Side-chain swaps in a minibinder against a bacterial cupin

The starting design is a helical minibinder of 75 residues. It sits against loops and a short stretch of strand on its target, a bacterial cupin type-2 domain-containing protein. All structures and outcomes here are computed predictions, not measurements, and real binding may differ.

Target sequence: MAASQQDLPDDWHRPLRHVRADELSADTGQTAGMTRREAVSAQTVGAQRLWMGQTHVAPHTGSGDHHHGDSETAIHVLRGHPEFVFAEGGVEVRLATGPGDYVFVPPFTPHREENPHDDEAVVVIARSSQEAIVVNLPGLLPEGHGADD

Starting design: QLPPFTPEELRRARRLVERAVRYYYRYFRSQGYSSERGLELLLRYLRADPRMRRFLQAFGGREFVRELWRRLERQ

Predicted complex (target, then binder):
């Protein structure tokens, strides 16, 4: 979108920036059923590497299989019981989480997230890039695994 | 049509692709895919990212990926 209204303001040089919980910015990419708001980013506080925000995941909502390119992603569960699906040992593994839990998604790691419950899930997301990298994949374990070489 | 890479863009793209290839080699081989199928899936997954797809469309991009895969197989 257009350049931030916060082009390096007069207080840019302050050693610490405070973003209040009611000041989170919705000026970011959105996914159906997942409302994301920025807290710490280039746009909000002039961050160069870190991005941090909060995502509200509607009941019975999930992503497709994807990864985040070369960005590292950390997730902290504030509310709800979101589930994360990834592949290990040739099968899909489903990881159930709850409030207080942390999840780390390494670069290029295929996964998806789901909220299969009747309650909203809320997560804090931190990532190592300002760009929201979402690379949609044909699957976690496409056909043909287990074939002999 | 995608524009040609500048030299700096090409260097960055090669590093990114190389990291991805090394990860997907381990990912697909540890999940039980054959070498041939793993390489096929790697190329498909790289094409899912526009920046890597651009590299693959450049002259020699696909061969760079295939050669790196072969090198990893020969370890």
């Amino acid at each position: 979108m257009a350049a931030s209204q916060q082009d390096l303001p007069d207080d840019w040089h302050r050693p610490l920036r405070h973003v209040r919980a009611d000041e989170l910015s919705a000026d970011t990419g959105q996914t159906a059923g997942m409302t994301r708001r920025e807290a710490v980013s280039a746009q909000t506080v002039g961050a160069q590497r870190l991005w941090m925000g909060q995502t509200h995941v509607a009941p019975h909502t999930g992503s497709g299989d994807h990864h985040h390119g070369d960005s590292e992603t950390a997730i902290h569960v504030l509310r709800g019981h979101p589930e994360f699906v990834f592949a290990e040992g040739g099968v899909e593994v489903r990881l159930a989480t709850g409030p207080g839990d942390y999840v780390f998604v390494p670069p290029f790691t295929p996964h998806r997230e789901e909220n299969p419950h009747d309650d909203e899930a809320v997560v804090v997301i931190a990532r190592s890039s300002q760009e929201a990298i979402v690379v949609n994949l044909p699957g976690l374990l496409p056909e043909g695994h287990g074939a002999d070489d | 049509q995608l524009p040609p890479f500048t030299p700096e863009e090409l260097r960055r793209a090669r590093r990114l692709v190389e990291r991805a290839v090394r990860y997907y080699y381990r990912y697909f081989r540890s999940q039980g895919y054959s070498s041939e199928r793993g390489l096929e899936l790697l190329l498909r997954y790289l094409r899912a990212d526009p920046r890597m797809r651009r590299f693959l469309q450049a002259f020699g991009g696909r061969e760079f990926v295939r050669e790196l895969w072969r090198r990893l197989e020969r370890q």

The binder's first helix runs past the target's Asp70, His67, Phe108 and Pro110 to the turn at Gly89 and Gly90. The binder's next loop and second helix follow the target's tail from Val135 to Gly146.

(1) The first mutant combines p.Ala20Asp and p.Arg44Leu, and its predicted affinity falls far behind that of the starting design. It has no dependable bound structure. Originally the binder's Ala20 rests against target Phe108, and its Arg44 against target Pro138. A carboxylate pressed onto an aromatic face is a plausible cause, but the swaps are not tested separately.

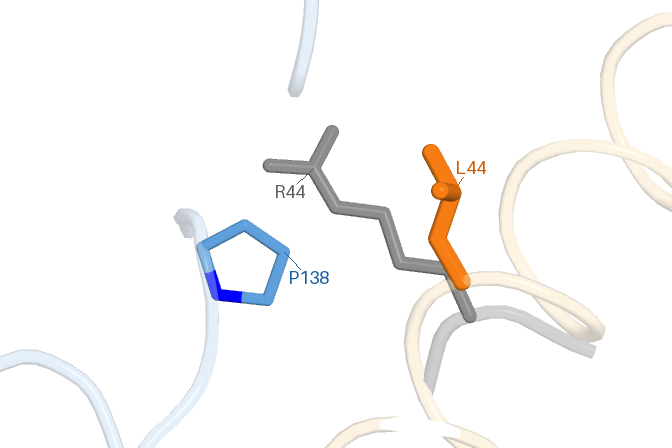
The p.Arg44Leu swap near Pro138, laid onto the earlier pose, with the old side chain gray, the new one orange and target residues blue. Throughout, dashed lines are the polar contacts of just the one model drawn; the text counts only contacts that most of the models share.

(2) Should p.Tyr27Phe and p.Ala48Gln be adopted, the target is expected to be held far more weakly, with no reliable placement. The binder's Tyr27 lies against target Ala87 and Pro110 and hydrogen-bonds to the Leu140 backbone, while its Ala48 only grazes target Val135 and Asn136. Phenylalanine lacks tyrosine's hydroxyl, so that bond may be the loss.

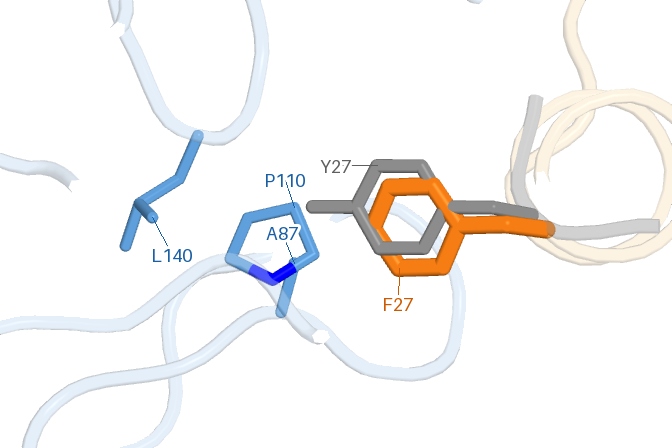
The p.Tyr27Phe swap laid onto the earlier pose, with target Ala87, Pro110 and Leu140.

(3) Pairing p.Tyr27Phe with p.Asp49Glu seems to hurt predicted binding badly, again leaving the pose uncertain. The binder's Asp49 originally touches target Val135, and glutamate keeps its charge on a longer arm. The swap shared with the previous mutant casts suspicion on the missing hydroxyl, without proving the case.

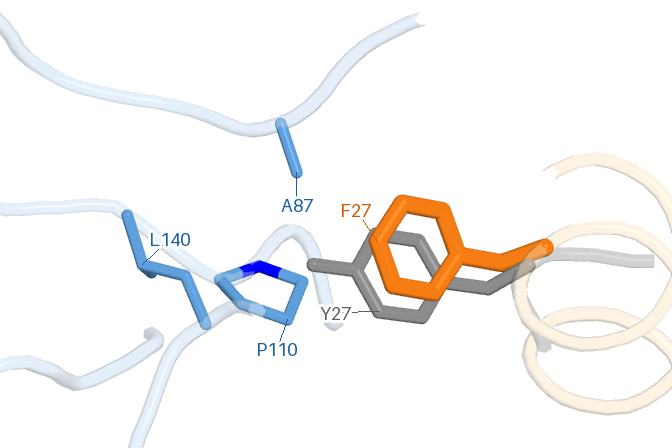
The p.Tyr27Phe swap of this mutant, overlaid on the earlier pose beside target Ala87, Pro110 and Leu140.

(4) With p.Leu41Phe and p.Tyr45Asp, computed affinity comes out far behind, and no convincing complex forms. The binder's Leu41 touches target Pro142. Its Tyr45 covers target Leu137, Pro138 and Pro142 and bonds to the Gly139 backbone. A short, charged aspartate probably suits this greasy patch poorly, though the bulkier Phe41 may contribute.

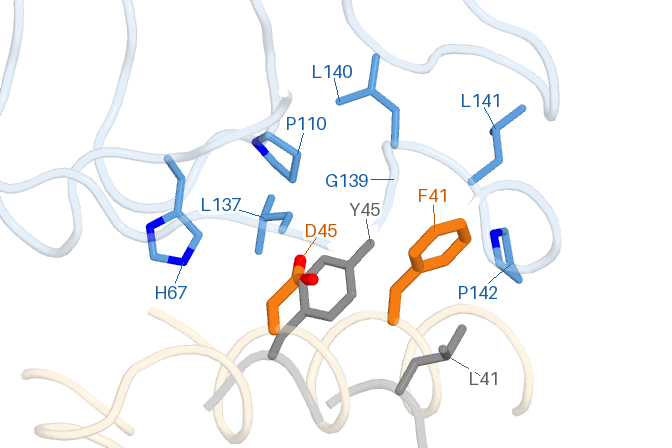
The p.Tyr45Asp and p.Leu41Phe swaps, with target residues including Leu137, Gly139 and Pro142.

(5) If p.Tyr24Thr and p.Tyr45Glu are made, the predicted hold is much weaker and the pose unresolved. The binder's Tyr24 both touches and hydrogen-bonds to target His67, which threonine may be too short to reach. Glutamate again puts a charge where a ring covers nonpolar target residues.

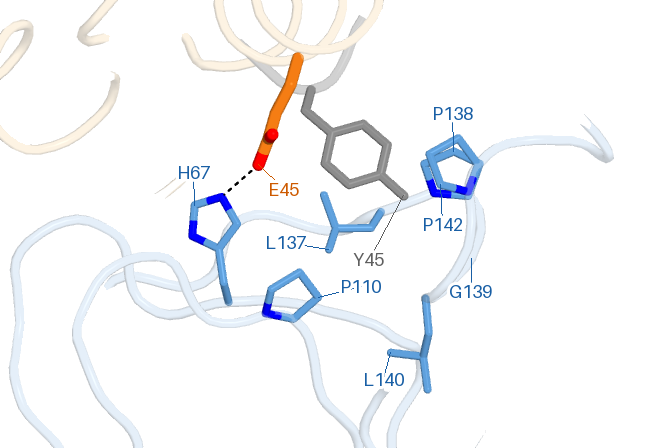
The p.Tyr45Glu swap, with target residues including Leu137, Pro138 and Pro142.

(6) Together, p.Tyr24Val and p.Tyr27Leu appear to do great harm to modelled binding, and the binder cannot be placed reliably. The swaps remove the rings that meet target His67, Ala87 and Pro110, along with their hydrogen bonds. Nonpolar character alone seems insufficient for at least one of these positions.

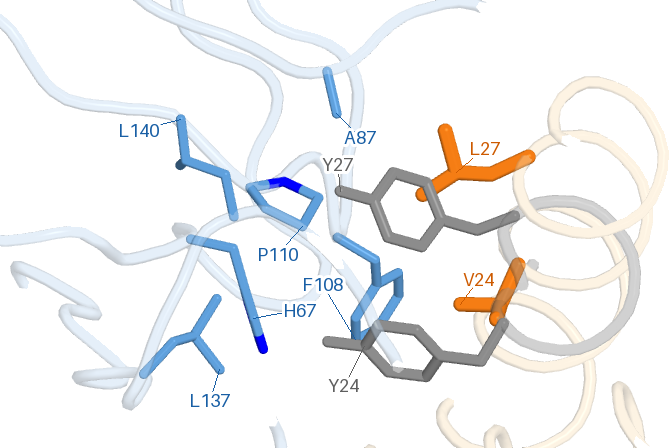
The p.Tyr27Leu and p.Tyr24Val swaps, with target residues including His67, Ala87, Pro110 and Leu140.

(7) The predicted affinity of the p.Tyr33Leu mutant trails far behind the starting design, with no trustworthy pose. From its loop, the binder's Tyr33 lies along target Leu141, Pro142, Gly144 and His145 and bonds to the Pro142 backbone. Leucine offers neither the flat ring nor the hydroxyl, and either could matter.

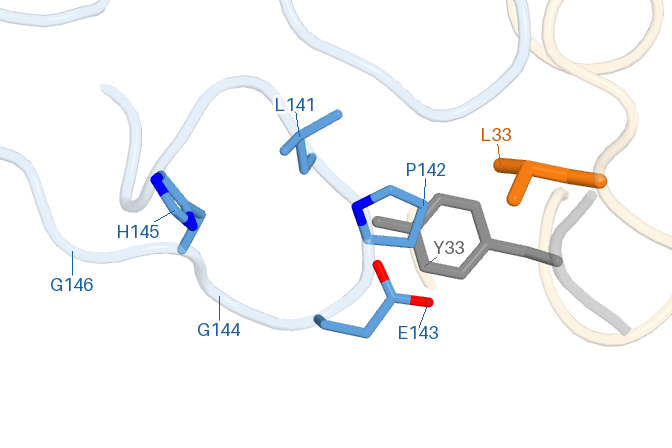
The p.Tyr33Leu swap beside the target segment from Leu141 to Gly146.

(8) Should p.Tyr33Phe be adopted, the target is expected to be held much more weakly, and the pose is again in doubt. Only the hydroxyl is removed, which suggests that the bond to target Pro142 is needed as well as any ring contact. None of the swaps up to this point is kept.

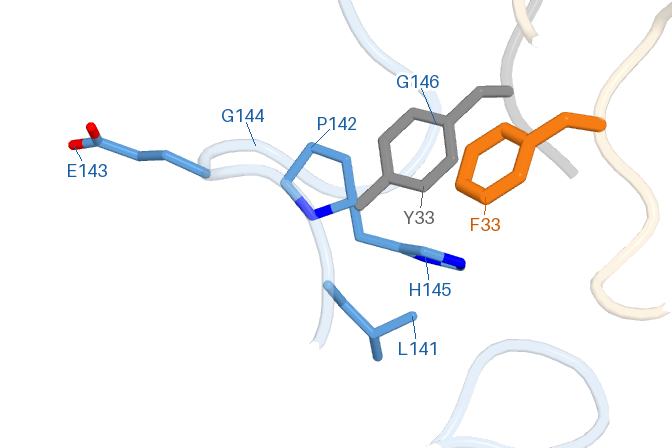
The p.Tyr33Phe swap beside target residues Leu141 to Gly146.

(9) The p.Gln31Asn swap seems to help predicted binding greatly, and this mutant becomes the best design so far. The binder's Gln31 bonds to the backbone of target Ala87, Gly89 and Gly90. Asparagine gives up the Ala87 bond, keeps the others, still touches Ala87 and Leu141, and now nestles against Gly90. The shorter amide may fit the turn more snugly, although the contacts hardly explain so large a gain. Elsewhere, binder Leu16 leaves target Phe108.

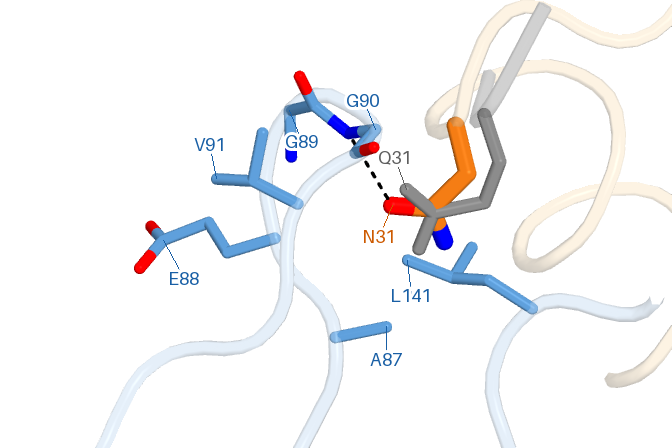
The p.Gln31Asn swap, with target Ala87 to Val91 and Leu141.

(10) With p.Tyr24Leu and p.Tyr45Met added, predicted affinity comes out behind the best design so far, and both are dropped. The binder's Leu24 loses target His67 and merely brushes Phe108. Its Met45 keeps target Leu137 but loses Pro138, Pro142 and the Gly139 bond. Binder Leu16 regains target Phe108, but this apparently cannot offset the lost ring contacts.

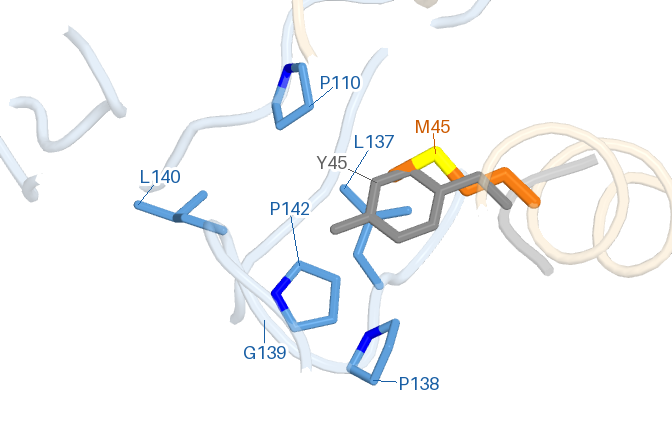
The p.Tyr45Met swap, with target residues including Leu137, Pro138, Gly139 and Pro142.

(11) Should p.Tyr24Phe and p.Tyr45Trp be adopted, the target is predicted to be held more tightly. Both are carried forward with Asn31. The binder's Phe24 loses the bond to target His67 but touches His67, Phe108 and Pro110. Its Trp45 gives up target Pro138 and the Gly139 bond, keeps Leu137 and Pro142, and reaches Pro110. Binder Leu16 and Arg19 also settle against target Phe108, and binder Tyr23 shifts from target Pro107 to Thr109. Aromatic packing around Pro110 plausibly outweighs the lost bonds, though the credit belongs to the pair.

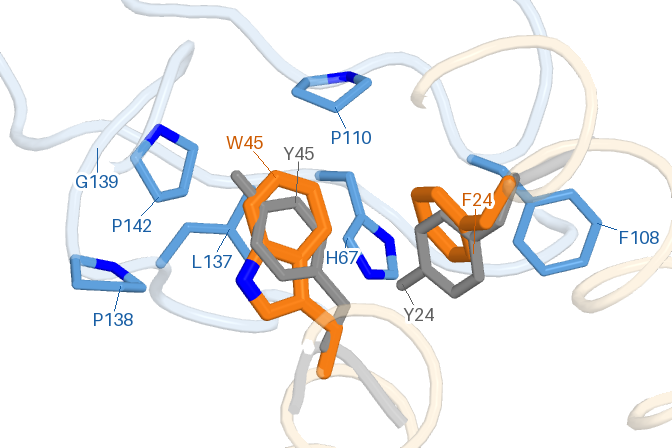
The p.Tyr45Trp and p.Tyr24Phe swaps, with target residues including His67, Phe108, Pro110, Leu137 and Pro142.

(12) Combining p.Ser30Asp and p.Glu40Asp seems to do little to predicted binding, so neither is kept. Binder position 30 only skims target Gly89 and Gly90, before and after, and position 40 makes no lasting contact.

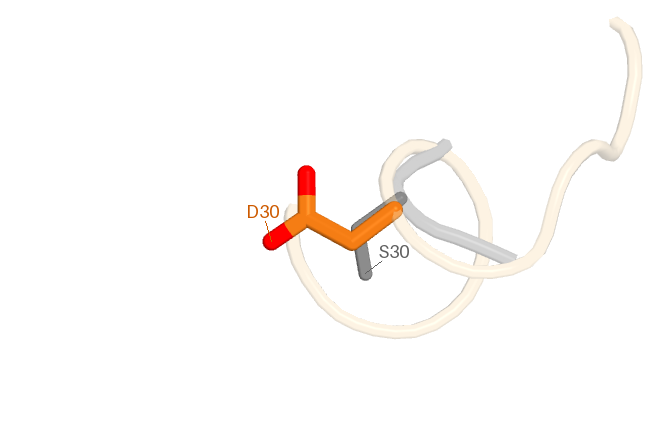
The p.Ser30Asp swap, with no target residue near enough to draw.

(13) The computed affinity of p.Ser30Asp alone comes out about even with the best design so far, which stays. The same glancing contact persists, so the charge probably remains in solvent.

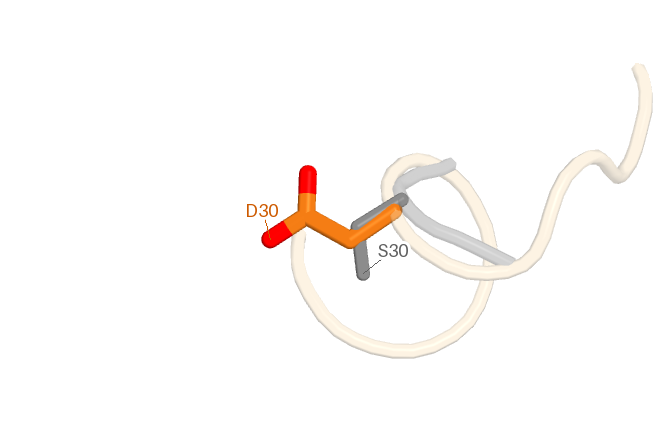
The p.Ser30Asp swap on its own, with no target residue within drawing range.

(14) If p.Glu36Ala is made, the target is expected to be held about equally tightly, and the swap is set aside. Neither side chain, on the binder's second helix, engages the target consistently.

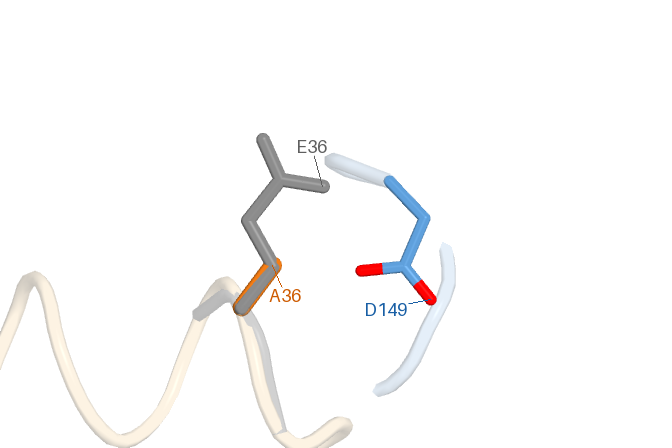
The p.Glu36Ala swap, with target Asp149.

(15) The pair p.Arg37Ala and p.Ala48Leu appears to leave predicted binding about the same and is not kept. Binder position 37 trades a bond to the target's Glu143 backbone for contact with His145, while binder Leu48 reaches target Leu137. Binder Gly32 loses its backbone bond to target Gly146, and binder Arg51 leaves target Ile133. Gains and losses may cancel.

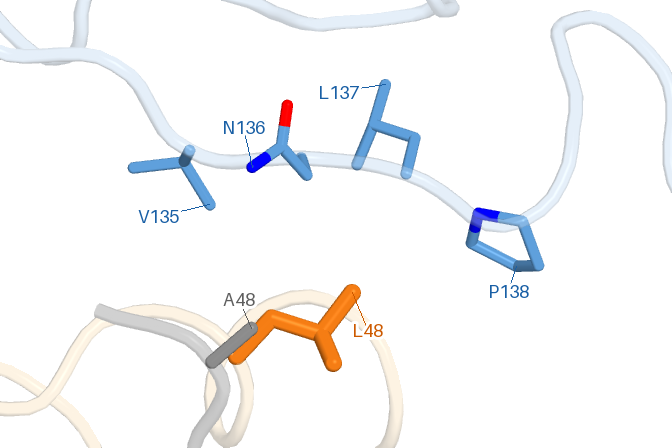
The p.Ala48Leu swap beside target Val135 to Pro138.

(16) With p.Phe24Arg and p.Asp49Trp, predicted affinity falls far behind the best design so far, and both are discarded. The binder's Arg24 still touches target Phe108 and Pro110 and bonds to His67 and the Phe108 backbone. Its Trp49 extends beyond target Val135 to His67, Gly69 and Phe108. However, binder Tyr23 slips from target Thr109 and Pro110 to Pro107, and binder Arg51 switches its salt bridge from target Asp70 to Glu131. Burying a charge or crowding the site could cost more than the new contacts return.

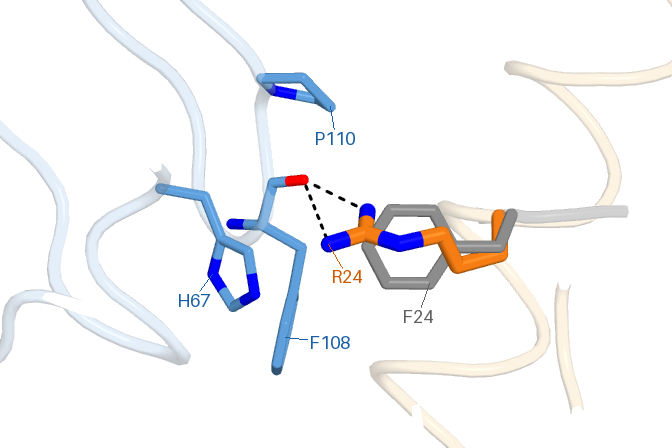
The p.Phe24Arg swap, with target His67, Phe108 and Pro110.

(17) Should p.Asn31Asp be adopted, the predicted hold is far weaker, with no credible pose, so Asn31 stays. Aspartate is nearly the same shape, but it cannot donate side-chain hydrogen bonds. Its charge may be repelled by backbone carbonyls around target Gly89 and Gly90.

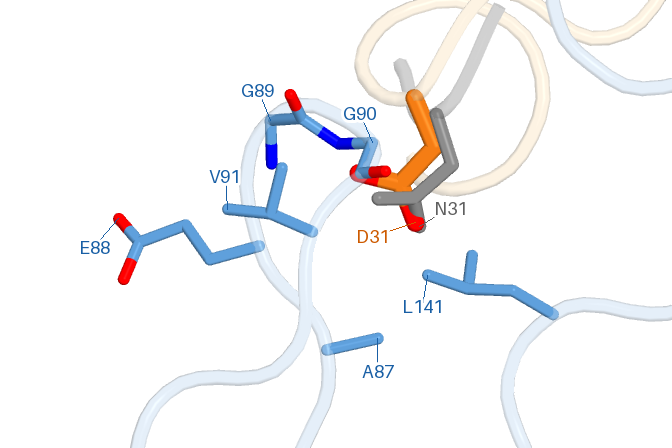
The p.Asn31Asp swap laid onto the earlier pose, with target Ala87 to Val91 and Leu141.

The best design overall is mutant 11, carrying p.Tyr24Phe, p.Gln31Asn and p.Tyr45Trp. It is predicted to bind far better than the starting design, and its interface is modelled with confidence.

Final design: QLPPFTPEELRRARRLVERAVRYFYRYFRSNGYSSERGLELLLRWLRADPRMRRFLQAFGGREFVRELWRRLERQ

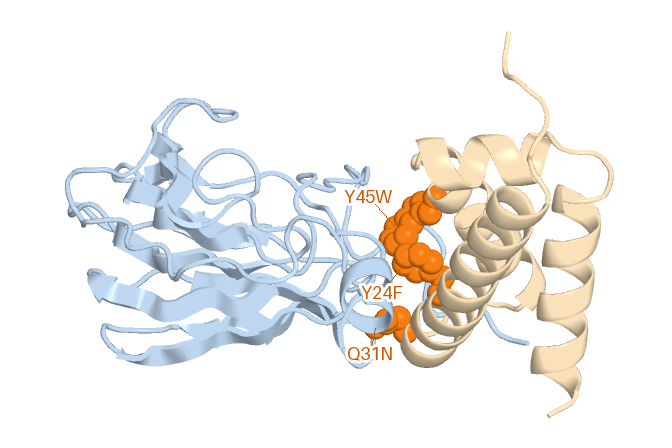
The final complex, with the target pale blue, the binder pale orange and the side chains that differ from the start as orange spheres.

The predictions favor a binder that offers hydrogen bonds to the target's exposed backbone and aromatic rings to its nonpolar patches. Binder position 31 wants a short, neutral amide against the target's glycine turn, and position 33 wants tyrosine, hydroxyl included, against target Pro142. Tyrosine is also the safer choice at 27, although it is never swapped alone. Phenylalanine at 24 and tryptophan at 45 are favored together, spanning target His67, Phe108, Pro110, Leu137 and Pro142. Binder Leu16, Ala20, Tyr23 and Met52 surround target Phe108, while binder Arg19 and Arg51 pair with target Asp70.

The predictions argue against an acid at binder position 31 and, on evidence from paired swaps only, against acids at 20 or 45, non-aromatic residues at 24, 27 or 45, and the combination of Arg24 with Trp49. Positions 30, 36 and 40 tolerate the swaps tried but show no predicted gain.